The target is a thermonuclease family protein from Methylocystaceae: MSIVDGDTIRVDGERIRLRSEGGPIDAPELRKAKCPLELFRAEAARDRLKALMAPNDFSIDRHGADRYGRTVAVIYAEGRDVGAILVREGHAKPWPTLRRADRPTWCSYDY

The starting binder is a 63-residue minibinder: NPANPGESPRERLRRLLMEGLQSRIEAYKRFLARADPDDPESRAELRQILRIVRRDGEALAAV

A model of the two together, with the target as the first chain:
């Protein structure tokens, strides 16, 4: 298992795009970060997801594939919706429309 | 939860928040290693990062 970034993991050759029970989410981009603040946020989100998955005690609720061939899934680690944890902690944001115009940004300042 | 037998919901919340804070602190250390302390843009980014880390600490302290 490997953690690609805050919303993408690889398990036994399967690429998984994380969502939550509440809907699709977005995490900041690690490899193509647009600013130093996005890189900070992406590193924190990737490390957080890695820690949540580290006990290797999780289940995958698959919701089909996206246009890139990744499995879209809700992951429960220790019975907790991992995507919801990431949103609650500010590592990810809801992206319910999946429209590019509505995609969260990670270079703006917020409180 | 089998991974942490005997852990109360409050203890679980505290552990979750501590792990989240730790992840932010490690990313903060990486930011500091690459930042130019004399660049005004880097200082503005640092202030935002510290605000984020402070929120994590405040959430943990409230448990």
């Amino acid at each position: 298992m490997s953690i690609v970034d805050g919303d993408t993991i690889r398990v036994d050759g399967e690429r998984i795009r994380l969502r939550s029970e509440g809907g699709p989410i977005d995490a900041p981009e690690l490899r193509k970060a647009k600013c130093p603040l996005e890189l900070f946020r992406a590193e924190a989100a990737r490390d957080r997801l890695k820690a949540l998955m580290a006990p290797n005690d999780f289940s995958i609720d698959r919701h089909g594939a996206d246009r890139y061939g990744r499995t879209v899934a809700v992951i429960y680690a220790e019975g907790r919706d991992v995507g919801a944890i990431l949103v609650r902690e500010g590592h990810a944001k809801p992206w319910p429309t999946l429209r590019r115009a509505d995609r969260p940004t990670w270079c703006s300042y917020d409180y | 939860n089998p991974a942490n037998p005997g852990e109360s919901p409050r203890e679980r919340l505290r552990r979750l928040l501590m792990e989240g804070l730790q992840s932010r602190i490690e990313a903060y250390k990486r930011f500091l290693a690459r930042a130019d302390p004399d660049d005004p843009e880097s200082r503005a980014e640092l202030r935002q990062i510290l605000r984020i880390v402070r929120r994590d600490g405040e959430a943990l302290a409230a448990v």

The site is a largely helical surface of the target, bordered by loops. The binder's first helix forms salt bridges from Arg15, Glu19, Arg30 and Arg34 to target Glu78, Arg48, Asp47 and Glu43, respectively. Its second helix covers a more hydrophobic patch made of target Pro36, Leu37, Phe40 and Tyr109.

All structures and binding effects here are computed, not measured. Each step is compared with the template, the best design up to that point.

## Step 1: Position 20

Introducing arginine in place of Gly20 into the binder greatly decreases its predicted affinity. Glycine, in the first helix, only grazes target Arg48 and Glu89. Arginine instead lies against target Phe40 and forms a salt bridge with Glu43, with the binder in a different pose. The long side chain probably cannot fit where glycine sits, and the template stands.

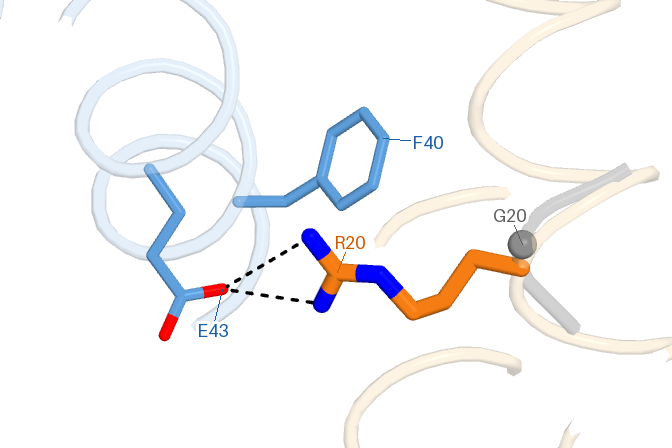
Arginine (orange) in place of binder Gly20 (gray), with target Phe40 and Glu43 in blue. Throughout, dashed lines are the polar contacts of just the one model drawn; the text goes by what most predictions agree on, which may be fewer bonds.

## Step 2: Position 55

The computed effect of tryptophan in place of Arg55 is strongly detrimental. Arginine, in the second helix, has only glancing contact with target Asp110 and Tyr111. Tryptophan rests on target Glu89 and hydrogen-bonds to its backbone. The binder shifts, gaining contacts with target Ala51 and Asp47 but losing its salt bridges to Glu78 and Arg48. A swap on one helix can thus rearrange the contacts of the other.

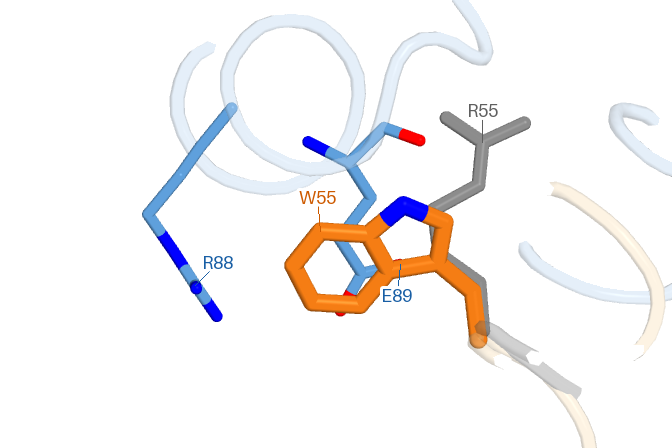
Tryptophan in place of binder Arg55, with target Arg88 and Glu89.

## Step 3: Positions 12 and 45

With glutamine in place of Arg12 and valine in place of Glu45, affinity is expected to sink below the template's. Glutamine removes a positive charge near target Arg80 but finds no lasting partner. At position 45, valine touches target Leu37 where glutamate touches Pro36. Elsewhere, binder Glu19 and Ser23 lose their hold on target Arg48, which may outweigh any relief of repulsion. Neither swap can be blamed separately.

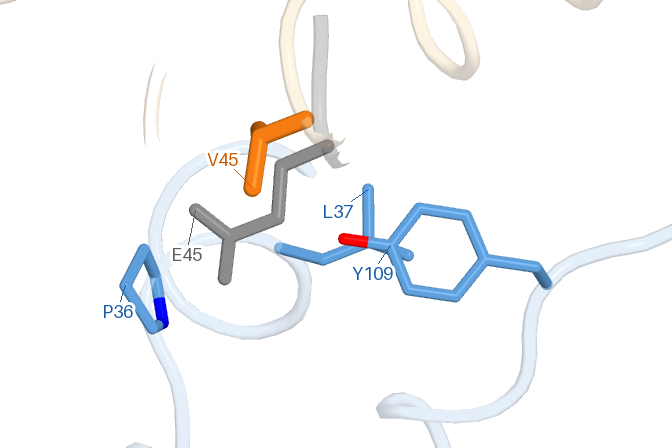
Valine in place of binder Glu45, with target Pro36, Leu37 and Tyr109.

## Step 4: Position 52

Introducing glutamate in place of Ile52 sharply lowers predicted affinity. Isoleucine, in the second helix, only brushes target Phe40 and Arg41, and the variant cannot be placed reliably on the target, so contacts do not explain the loss. One possibility is that a charge disturbs hydrophobic packing within the binder.

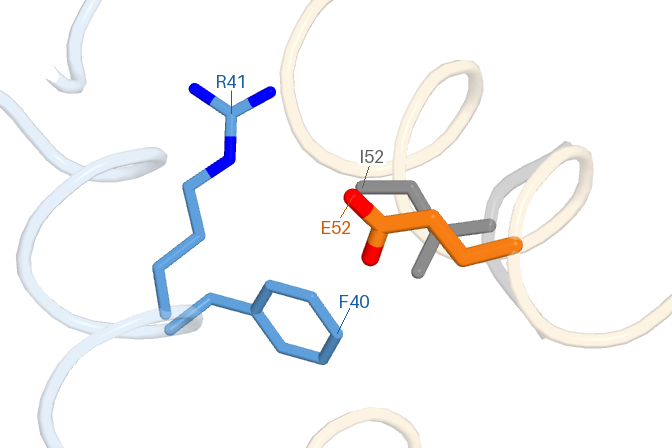
Glutamate in place of binder Ile52, with target Phe40 and Arg41.

## Step 5: Position 20

The modelled effect of isoleucine in place of Gly20 is detrimental. Glycine's faint contacts with target Arg48 and Glu89 give way to packing against Asp47. The binder slides, losing its salt bridges to target Glu78 and Arg48 and the backbone hydrogen bond between its own Leu16 and that arginine. A branched side chain may be too bulky for so close an approach.

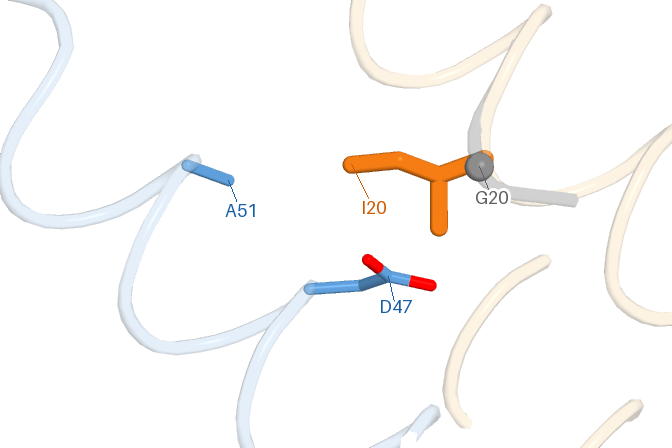
Isoleucine in place of binder Gly20, with target Asp47 and Ala51.

## Step 6: Positions 41 and 44

With leucine in place of Glu41 and phenylalanine in place of Ala44, the binder's predicted affinity falls far below the template's. Both original residues touch target Tyr109, the glutamate only lightly. Leucine packs against that tyrosine and makes a backbone hydrogen bond with it, while phenylalanine reaches both target Tyr109 and Tyr111. Hydrophobic groups suit these rings, but the pose shifts and links to target Glu78 and Arg48 disappear. The pair may fit locally at the expense of the wider interface.

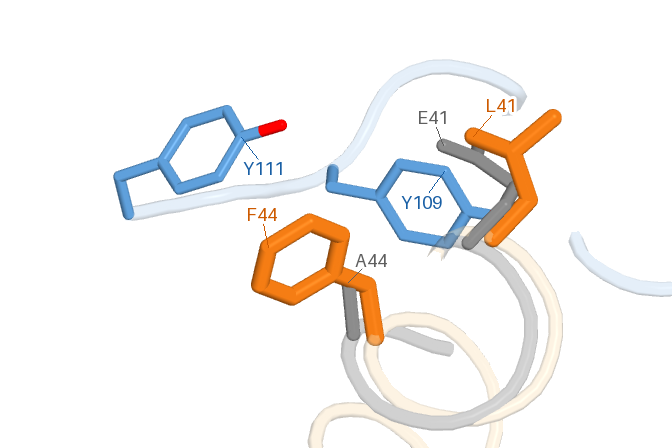
Leucine in place of binder Glu41 and phenylalanine in place of binder Ala44, with target Tyr109 and Tyr111.

## Step 7: Positions 24 and 48

Introducing histidine in place of Arg24 and arginine in place of Gln48 greatly weakens predicted binding. In the template, Arg24 touches target Ala44 and His91 and hydrogen-bonds to the Glu89 backbone. Binder Gln48 touches target Leu37 and Tyr109 and hydrogen-bonds to the Asp110 backbone. The variant has no dependable pose, and the damage could come from disturbing either anchor or both.

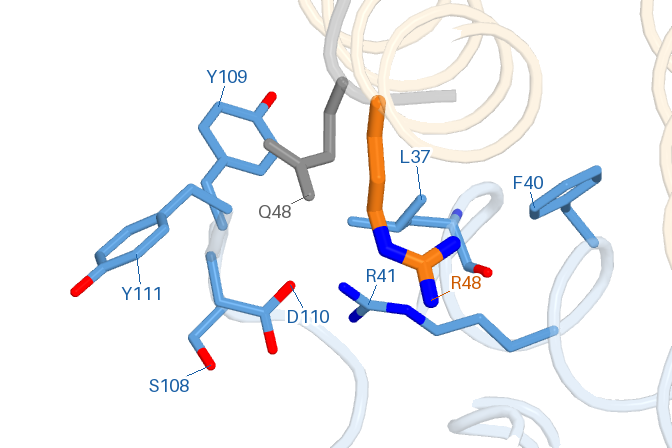
Arginine in place of binder Gln48, with target residues including Leu37, Arg41, Tyr109 and Asp110.

## Step 8: Position 34

The predicted effect of tryptophan in place of Arg34 is severely detrimental. Arginine, late in the first helix, leans on target Leu39 and pairs with Glu43. With tryptophan, the binder's placement becomes uncertain. The lost charge and the large, rigid ring are both possible causes.

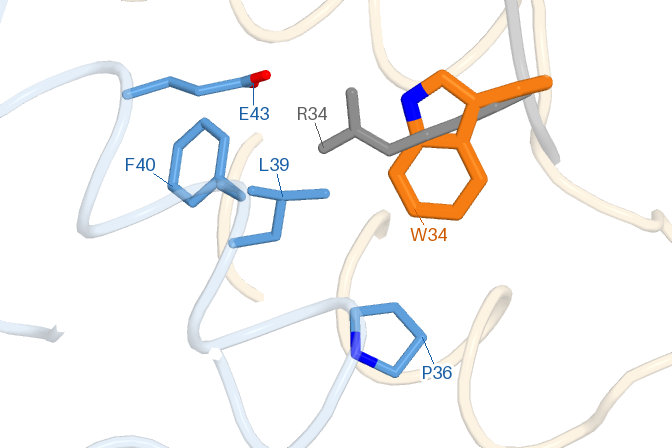
Tryptophan in place of binder Arg34, with target Pro36, Leu39, Phe40 and Glu43.

## Step 9: Position 34

With leucine in place of Arg34, predicted affinity stays about level with the template's. Leucine keeps neither the contact with target Leu39 nor the bridge to Glu43. The binder shifts, trading links to target Glu78 and Arg48 for packing against Lys50, Ala51 and Pro55. These salt bridges therefore seem replaceable: their loss alone may not explain earlier setbacks, and bulk is the likelier problem with tryptophan at 34. The template keeps arginine.

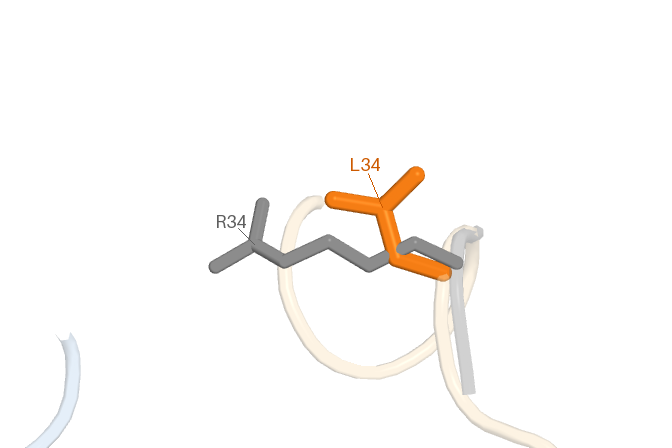
Leucine in place of binder Arg34, with no target residue near enough to be drawn.

## Step 10: Position 48

Introducing glutamate in place of Gln48 into the binder increases its predicted affinity. Glutamate preserves glutamine's packing against target Leu37 and Tyr109 and its hydrogen bond to the Asp110 backbone, and adds a salt bridge to target Arg41. Nearly the same shape now carries a complementary charge, which apparently outweighs the nearby negative charge of Asp110. This variant becomes the template.

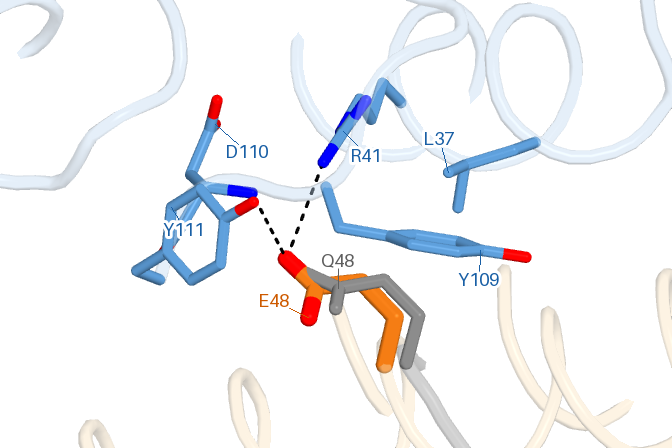
Glutamate in place of binder Gln48, with target Leu37, Arg41, Tyr109, Asp110 and Tyr111.

## Step 11: Position 20

The computed effect of serine in place of Gly20 is detrimental. Glycine lightly touches target Arg48, whereas serine skims target Phe40 and Ala44 in a different pose. Its hydroxyl finds no hydrogen-bond partner on the target, so there may be little to repay the rearrangement. The template keeps glycine.

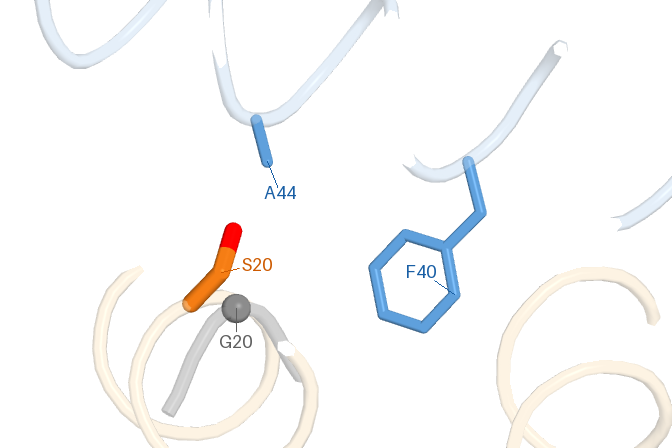
Serine in place of binder Gly20, with target Phe40 and Ala44.

## Step 12: Positions 28 and 45

With alanine in place of Tyr28 and threonine in place of Glu45, affinity is expected to rise above the template's. Position 28 scarcely meets target Phe40 before or after. Threonine keeps glutamate's contact with target Pro36 and adds Leu37, plausibly because its methyl group suits this nonpolar patch. Binder Arg24 also gains target Phe40, while binder Ile49 loses Leu37. Neither swap is tested alone, and both enter the template.

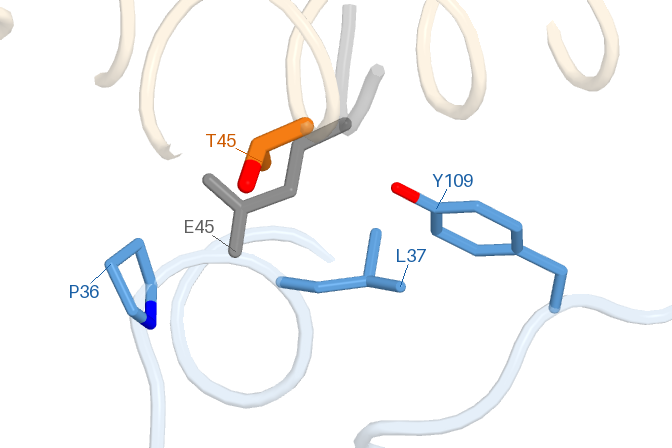
Threonine in place of binder Glu45, with target Pro36, Leu37 and Tyr109.

## Step 13: Position 24

Introducing histidine in place of Arg24 decreases predicted affinity. Histidine retains the packing against target Phe40 and His91 and adds Ala44, but lacks arginine's hydrogen bond to the backbone of target Glu89. The shorter side chain probably cannot reach that far, so arginine stays.

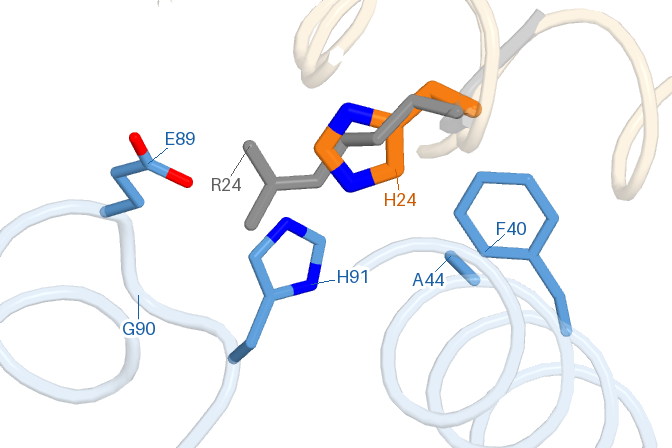
Histidine in place of binder Arg24, with target Phe40, Ala44, Glu89, Gly90 and His91.

## Step 14: Position 20

On the present template, the predicted effect of serine in place of Gly20 is favorable. Where glycine only grazes target Arg48 and Glu89, serine nestles against both and hydrogen-bonds to His91. Binder Ser23 and Arg24 gain hydrogen bonds to the backbones of target Ala44 and Gly90, respectively. Serine joins the template.

This is the swap from step 11 with the opposite outcome. The two backgrounds differ only at positions 28 and 45, so those changes presumably let the helix settle where the hydroxyl has a partner.

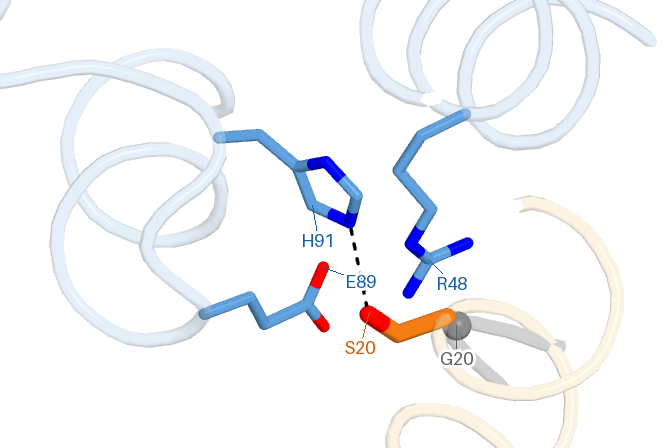
Serine in place of binder Gly20, with target Arg48, Glu89 and His91.

## Step 15: Positions 34 and 45

With tyrosine in place of both Arg34 and Thr45, computed affinity drops far below the template's. Arginine engages target Leu39 and Glu43, and threonine sits against target Pro36 and Leu37, but the variant yields no trustworthy arrangement to compare. The result echoes tryptophan at 34, although either ring could be responsible.

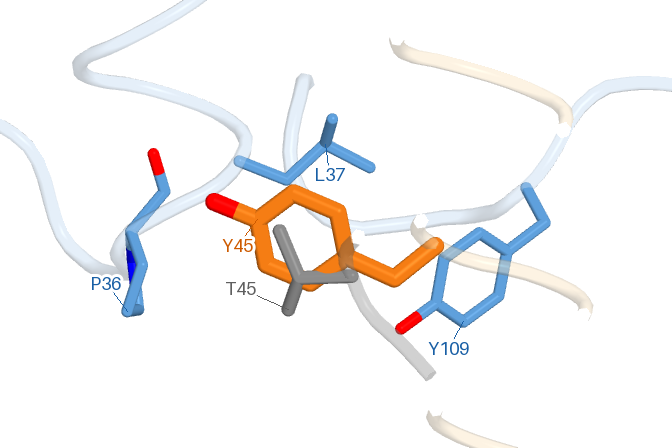
Tyrosine in place of binder Thr45, with target Pro36, Leu37 and Tyr109.

## Step 16: Positions 20 and 24

Introducing tyrosine in place of both Ser20 and Arg24 greatly decreases predicted affinity. Binder Tyr20 touches target Glu89 and hydrogen-bonds to its backbone, while Tyr24 lies against target Phe40, Ala44 and His91. The original pair's hydrogen bonds to target His91 and Gly90 vanish, as does the salt bridge from binder Arg15 to Glu78. Two rings seem a poor substitute for this polar network, and the template stands.

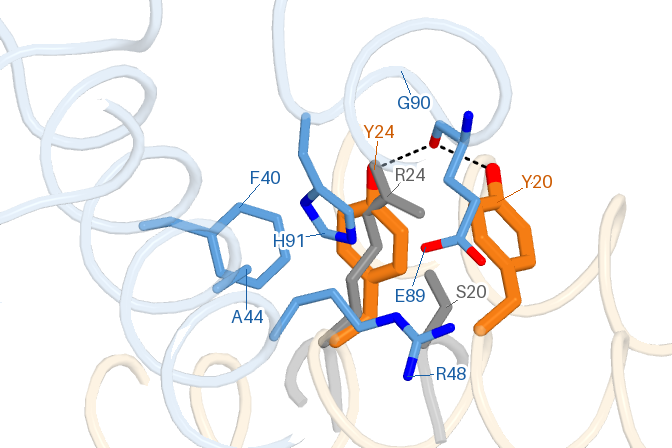
Tyrosine in place of binder Ser20 and Arg24, with target Phe40, Ala44, Arg48, Glu89, Gly90 and His91.

## What the target asks of a binder

The best design is the variant from step 14, carrying Ser20, Ala28, Thr45 and Glu48, and it is predicted to bind far better than the start: NPANPGESPRERLRRLLMESLQSRIEAAKRFLARADPDDPESRATLREILRIVRRDGEALAAV

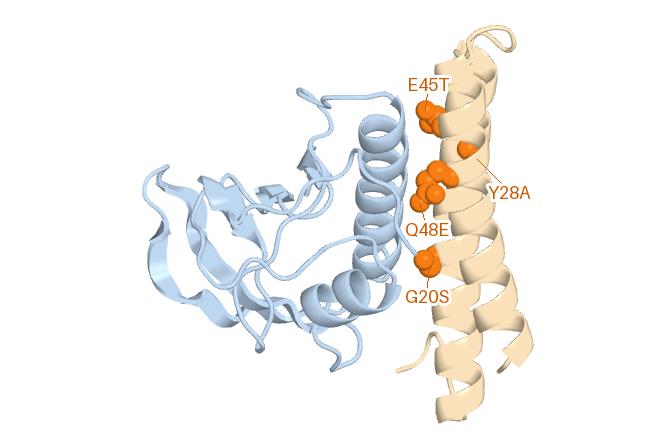
The final complex, with the target in pale blue, the binder in pale orange and the side chains that differ from the start as orange spheres.

On the binder's first helix, the predictions favor a small residue at 20: serine, bonding to target His91, when Ala28 and Thr45 are present, and glycine without them. At 24 they favor arginine, a long hydrogen-bond donor that reaches the backbone of target Glu89 and Gly90. Binder Ser23 and Ala27 lie close against the target helix, and Arg15, Glu19, Arg30 and Arg34 supply salt bridges. Of these six positions only 34 is varied, and leucine does about as well there.

On the second helix, the predictions favor glutamate at 48, opposite target Arg41, and a compact threonine at 45 against target Pro36 and Leu37, accompanied by alanine at 28. Binder Ile49 covers target Phe40.

They disfavor bulky side chains at 20, histidine at 24, glutamate at 52 and tryptophan at 34 or 55. Every variant that adds an aromatic ring has weaker predicted binding, even when the ring makes new contacts. The modelled gains come with modestly sized side chains that add an interaction while leaving the binder in place.